Side-chain replacements in a minibinder against a bacterial flavin reductase domain-containing protein

The surface covered by the binder spanned helices, strands and loops of a bacterial flavin reductase domain-containing protein. It included a patch of tyrosine, valine and threonine side chains, a polar stretch of glutamine and serine, and a leucine lying near two arginines.

Target sequence: MTQSGTEGVSALDFREAMSRWASGVAVVSVRDADGIAATTVSSFSSLSLTPPLVVLSLQQSSRTLKRVEAARRFSVSVLSTIQRDVSVRCATGEAEGRMFDEGAFVQDSLVGLACALLDVHRYGDHLLLVGRVERIQRGADGEPLLYWNRAYRALTAHPEPGPAPK

Starting binder, 82 residues: MKFTKEELEKIAKLLKKFLDGNIGLGEFFQALEMGLFADKPEKMEKFDEFVEEFMKENGEDELDKEFAKKLYEEMKKRLKEN

Predicted complex (target, then binder):
């Protein structure tokens, strides 16, 4: 861990610290006249039940953010453990239109949320987006794609002291 | 350092996007962590270590655009040597 003097936290130290935070993986997307824009996020969370709100953050220079702001809507797809390649492609700007359905949801994701962009707030190098969930597309049952310690992970069973399951 | 020519090319491309204002610093690191170095945490750690040492060698203490220019030129230099 390295700091610039005693008053600051370096970007590298902050990224290292945050690597210890486990998360799911989602793709934020929008379809407009120019096609699909999409980006991978690990900052997705629920915010409110009544009304149903979600929150996520995107980098201020994101092309996806720009198009989401223009459209005033976005889709969130919660990825399953078998969709790591989708995450990698959307993280590197290599998303392809065929990966998405007409509602701009990733094909075969665990769940898709169609959101209206309710509010946007700038903090540092990110914008915090608040979305009102207007429609939910249920996907197939499955396990989530996880991200922890700079690697994609999958769920595992908790160790138990008795006989192992199956 | 043990980055392949392909990896150096991709790092340089992402740095160029950052320098041009097409992606932010967080987007740059996300593309490395969740993309280029997906499931290669040892390489991501080596890249962070390299950046830290390069900052010390250049008297820099922040990952700003001025430092990123120096880093970009270093990646291009290493590409010529590969």

All structures and outcomes described here were predicted by computation, and none was measured. Each design was made from, and compared with, the current lead, which at first was the starting binder. Replacements always refer to binder residues.

1. D61->F altered a loop aspartate that had no stable contact with the target. Computed binding was essentially unchanged, and the replacement was not kept. The phenylalanine found no steady partner either, which probably explains the indifference.

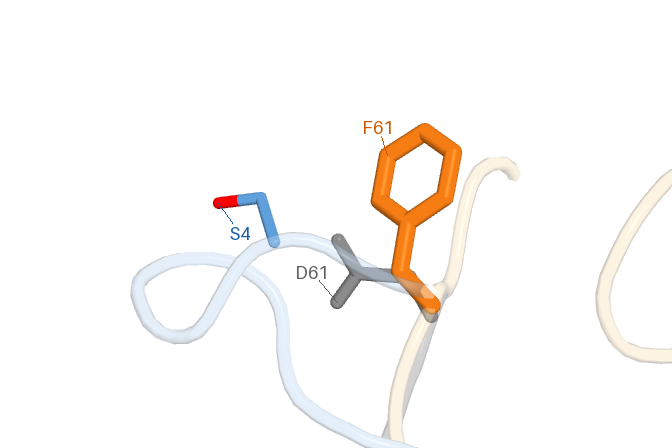
D61->F near target S4, with the old side chain in gray, the new one in orange and the target in blue. Only one of the repeated predictions is pictured each time, with dashes for its possible hydrogen bonds; the discussion ignores those that don't recur across predictions.

2. E27->T, M34->I and D39->Q were combined. In helix 2, E27 had hydrogen-bonded to target S61, and M34 had nestled against target V25, T40, Y147 and Y152. Loop residue D39 had formed a salt bridge with target R84. The design ranked worse and was dropped. It could not be placed reliably on the target, so the cost of each replacement was unclear.

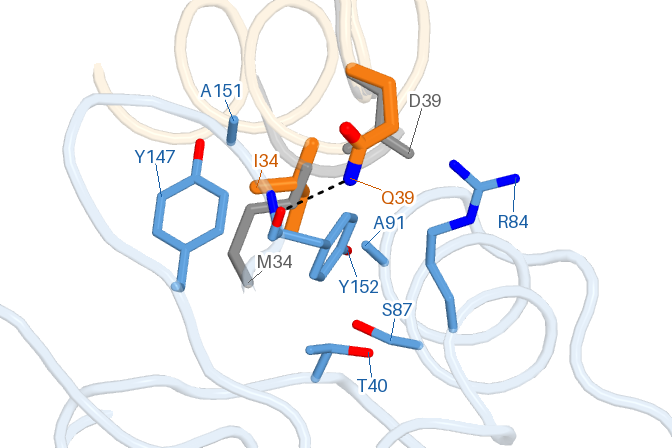
M34->I and D39->Q with target T40, R84, Y147 and Y152.

3. Q30->E, M44->R and D61->P changed a helix 2 glutamine bonded to the backbone of target T40, a helix 3 methionine resting on target R150, and the free loop aspartate. This design scored below the current lead and was set aside. No dependable binding geometry emerged. Possibly glutamate could not donate the glutamine's hydrogen bond, or the new arginine was repelled by target R150.

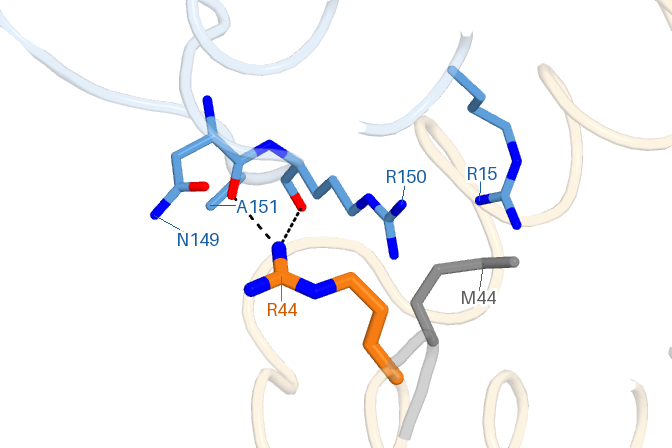
M44->R with target R15, N149, R150 and A151.

4. N22->D, F29->H and D48->V came next. Loop residue N22 had grazed target S61, while F29 in helix 2 had leaned on target L12 and R15. D48 in helix 3 had touched target L12 and paired with target R15 and R150. The ranking stayed about level, and the current lead was retained. Both salt bridges vanished and the new side chains made little contact, although binder Q30 gained a hydrogen bond to target T39. The contacts did not explain why so much loss was tolerated.

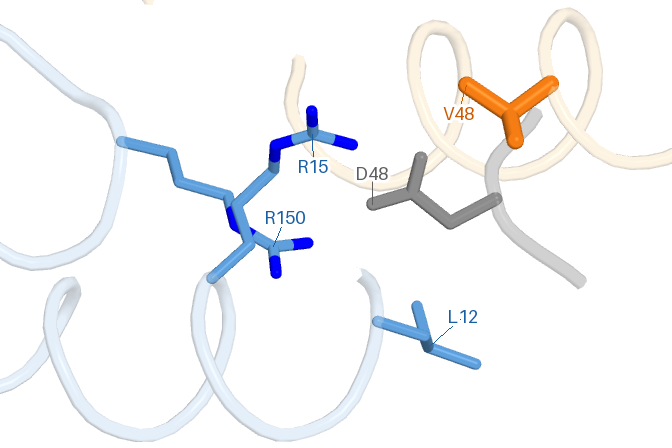
D48->V with target L12, R15 and R150.

5. L19->I, G26->D and E52->K involved three helices. L19 had no steady contact, G26 had brushed target Q59, and E52 had lain on target L12, near the like charge of target D13. Computed binding went up, making this the current lead. D26 fitted against target Q59 and H126 and hydrogen-bonded to both, K52 formed a salt bridge with target D13, and I19 remained uninvolved. Either the added bonds or the charge reversal could have helped.

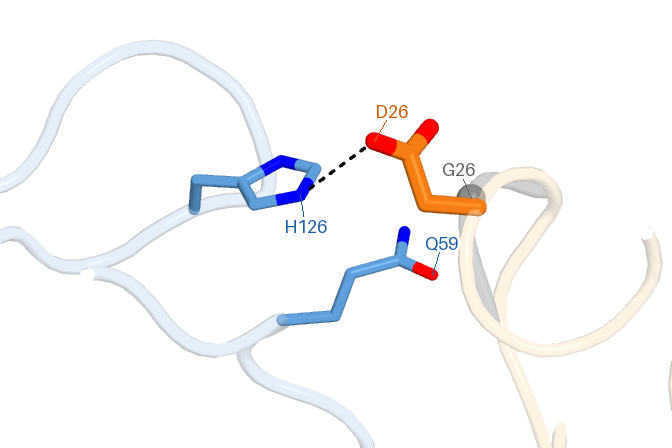
G26->D with target Q59 and H126.

6. K52->E reverted the lysine paired with target D13, while D61->P and K80->V changed residues without stable contacts. The design scored on a par with the current lead and was not adopted. E52 still touched target L12 but lacked the salt bridge. That bridge therefore seemed dispensable, pointing tentatively to binder D26 as the source of the preceding gain.

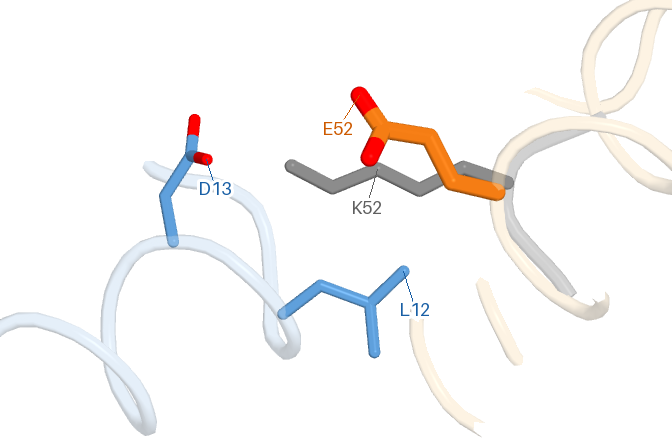
K52->E with target L12 and D13.

7. D26->A, E33->D and M44->Q were made together. D26 had bonded to target Q59 and H126, E33 in helix 2 had engaged target R15, Y147 and R150, and M44 had skimmed both arginines. The set was predicted to diminish binding and was discarded. A26 kept only its packing against target Q59, D33 paired with both arginines but left target Y147, and Q44 bonded to the backbone of target R150. The lost hydrogen bonds may have outweighed the additions.

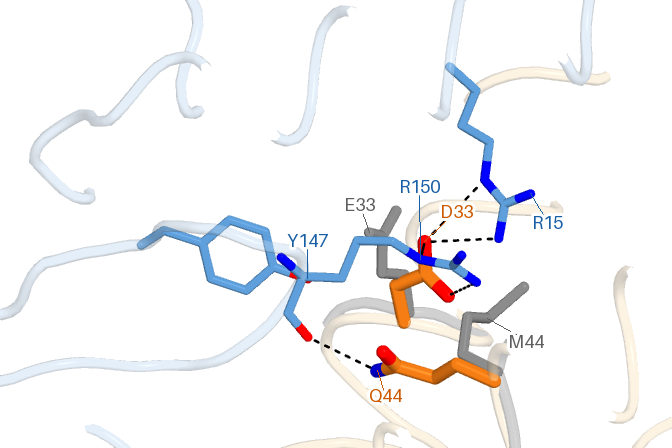
E33->D and M44->Q with target R15, Y147 and R150.

8. M44->I alone replaced the methionine in glancing contact with target R15 and R150. It ranked better and became the current lead. Isoleucine settled against target R150, suggesting that a compact, less flexible hydrophobic group suited the aliphatic stem of that arginine.

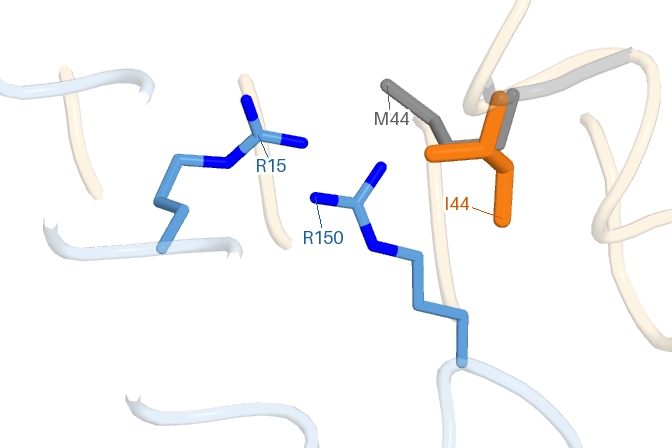
M44->I with target R15 and R150.

9. E27->L exchanged the glutamate that lay against target Q59 and hydrogen-bonded to target S61. Computed binding went down sharply, so glutamate stayed. Leucine contacted target Q59 and S62 but could not bond to S61, and neighboring binder D26 lost its backbone bond to target Q59. Nonpolar packing was apparently a poor substitute for hydrogen bonding along this polar stretch.

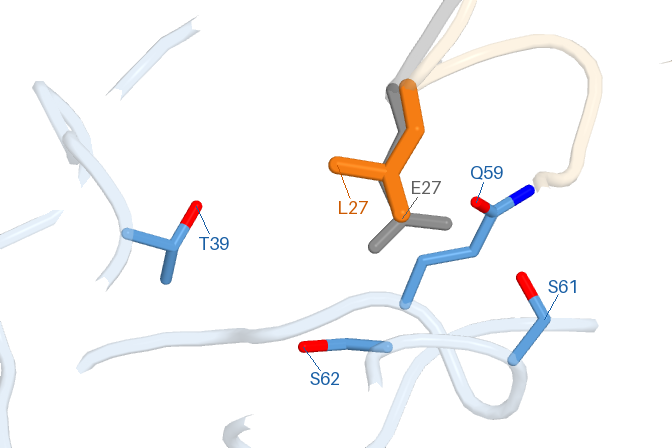
E27->L with target Q59, S61 and S62.

10. I23->V, A38->D and I44->L affected a loop isoleucine just reaching target S61, a loop alanine against target Y152, and the isoleucine on target R150. The design scored far below the current lead and was dropped. D38 paired with target R84 and touched target V88 and Y152, V23 and L44 kept their predecessors' contacts, and binder D48 lost its bridge to target R15. The contacts did not readily explain so large a fall, though partly burying a charge beside the tyrosine may have been costly.

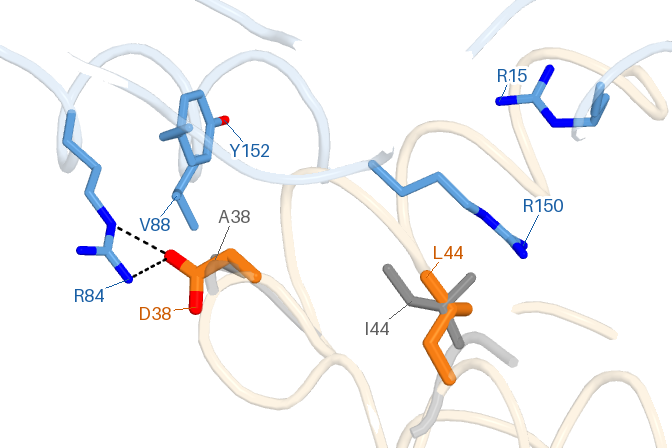
A38->D and I44->L with target R84, V88, R150 and Y152.

11. F29->V, Q30->L and L63->Q removed the ring on target L12 and R15, the amide bonded to target T40, and a loop leucine on target L12. This design ranked worse and was not kept. Neither V29 nor Q63 held on to target L12, and L30 met target T40 and A91 without a hydrogen bond. Either the thinner hydrophobic cover or the missing bond could have been responsible.

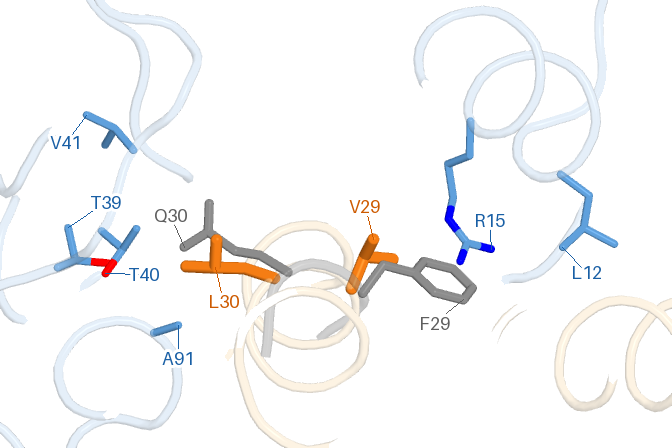
Q30->L and F29->V with target L12, R15, T40 and A91.

12. E27->L was combined with F29->M and D48->L, changing the partner of target S61 and two residues around target L12 and the nearby arginines. The combination was predicted to diminish binding greatly and was discarded. M29 preserved the ring's contacts, L48 formed no salt bridges, and L27 again lacked the bond to target S61. Given design 9, E27->L was probably sufficient to cause the decline.

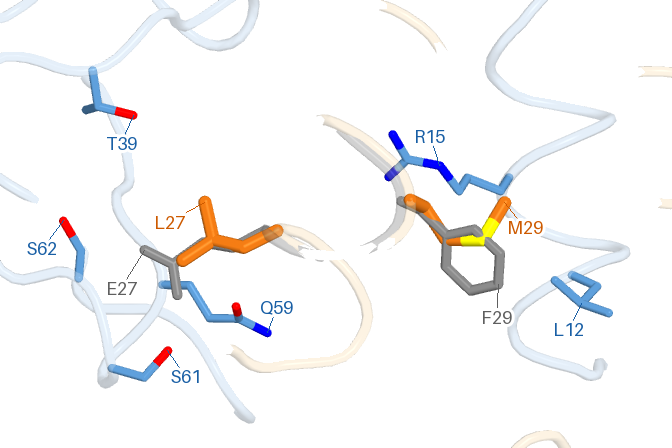
E27->L and F29->M with target L12, R15, Q59 and S61.

13. L25->F, E33->F and L63->I followed. L25 in helix 2 had lightly touched target A11 and Q59, E33 had paired with target R15, and L63 had rested on target L12. The design ranked far worse, leaving the current lead in place. Its position on the target was uncertain, so the loss of a charge pair and crowding by two new rings remained only possible causes.

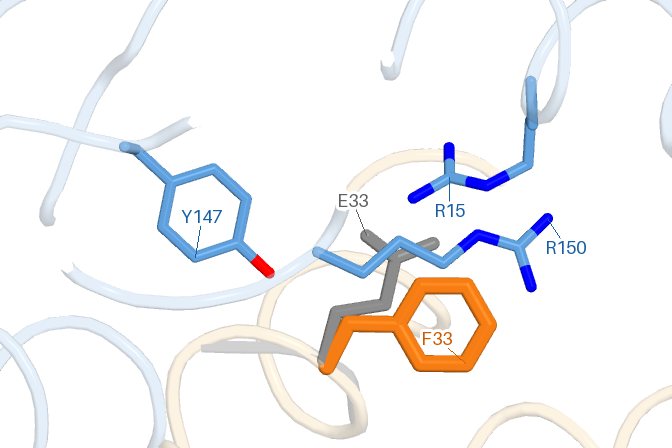
E33->F with target R15, Y147 and R150.

14. L25->G and E45->Q altered helical residues at the fringe of the interface, near target Q59 and R150 respectively, while D48->M replaced the aspartate bridging target R15 and R150. Computed binding went down, and none was carried forward. All three new residues made marginal contact at most. Because design 4 had tolerated losing the same salt bridges, destabilization of helix 2 by glycine was a plausible contributor.

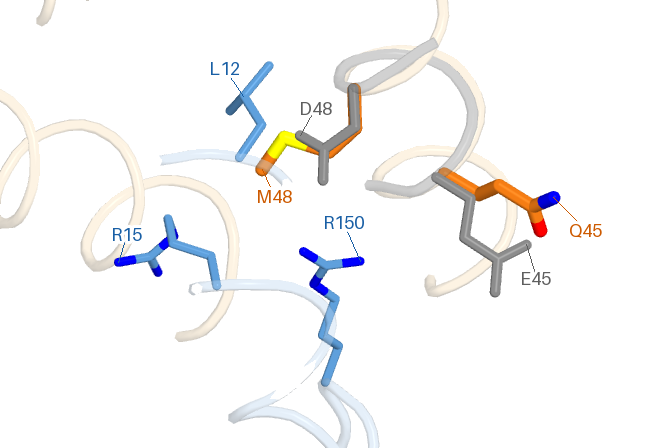
D48->M and E45->Q with target L12, R15 and R150.

15. G24->Q, M34->W and E45->Y enlarged three residues. The backbone of loop residue G24 had bonded to target S61, M34 had occupied the patch around target Y147 and Y152, and E45 had grazed target R150. The design scored below the current lead and was set aside. W34 additionally reached target V41 and S42, and Y45 bonded to target N149. However, position 24 lost its bond to target S61, and binder D26 and E27 lost their backbone bonds to target Q59. The extra bulk may have shifted helix 2.

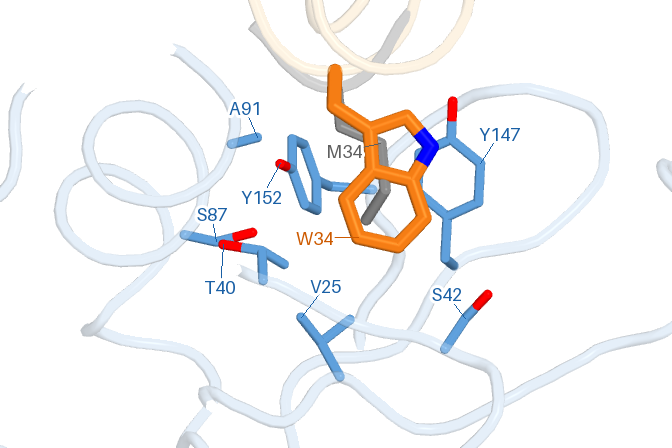
M34->W with target V25, T40, S42, Y147 and Y152.

16. Q30->K, K52->R and L63->I changed the glutamine bonded to target T40, the lysine paired with target D13, and the leucine on target L12. The set was predicted to boost binding and was kept. K30 retained the bond to the backbone of target T40 and added one to target T39, while R52 and I63 preserved the existing contacts. The lysine's ability to donate several hydrogen bonds offered a likely reason, although no design isolated it.

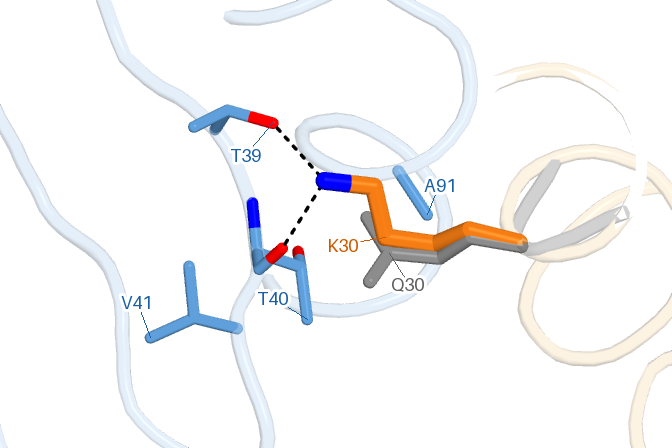
Q30->K with target T39, T40, V41 and A91.

Design 16 was the best overall and ranked far better than the start, with a confidently predicted interface. It carried L19->I, G26->D, Q30->K, M44->I, E52->R (by way of lysine) and L63->I.

Final sequence: MKFTKEELEKIAKLLKKFIDGNIGLDEFFKALEMGLFADKPEKIEKFDEFVREFMKENGEDEIDKEFAKKLYEEMKKRLKEN

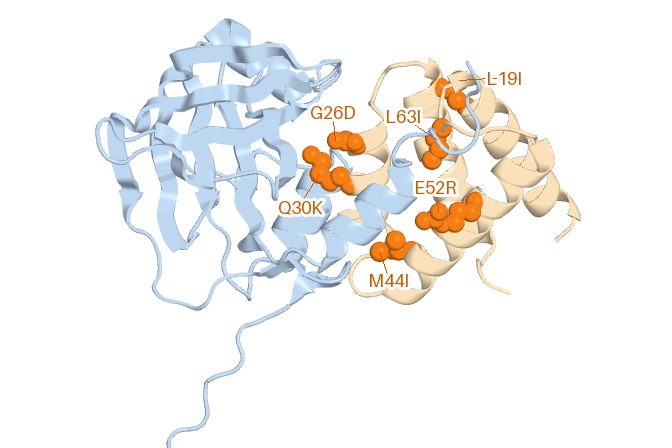
The whole final complex, with the target in pale blue, the binder in pale orange and side chains differing from the start as orange spheres.

The predictions favored a binder whose helix 2 hydrogen-bonded to the target's polar surface: glutamate at 27 for target S61, aspartate at 26 for target Q59 and H126, and a donor such as lysine at 30 for target T39 and T40. The favored design also placed glutamate at 33 against target R15, and used nonpolar side chains of modest size for packing: methionine at 34 in the tyrosine patch, alanine at 38 on target Y152, isoleucine at 44 on target R150 and isoleucine at 63 on target L12. Of these preferences, only those at 27 and 44 were tested singly. Salt bridges from binder positions 48 and 52 appeared less important. The predictions clearly disfavored leucine at 27 and, less certainly, aromatic bulk at 25, 33 or 34, glycine at 25 and a negative charge at 38. Extra contacts did not reliably improve computed binding, particularly when hydrogen bonds around the start of helix 2 were lost in exchange.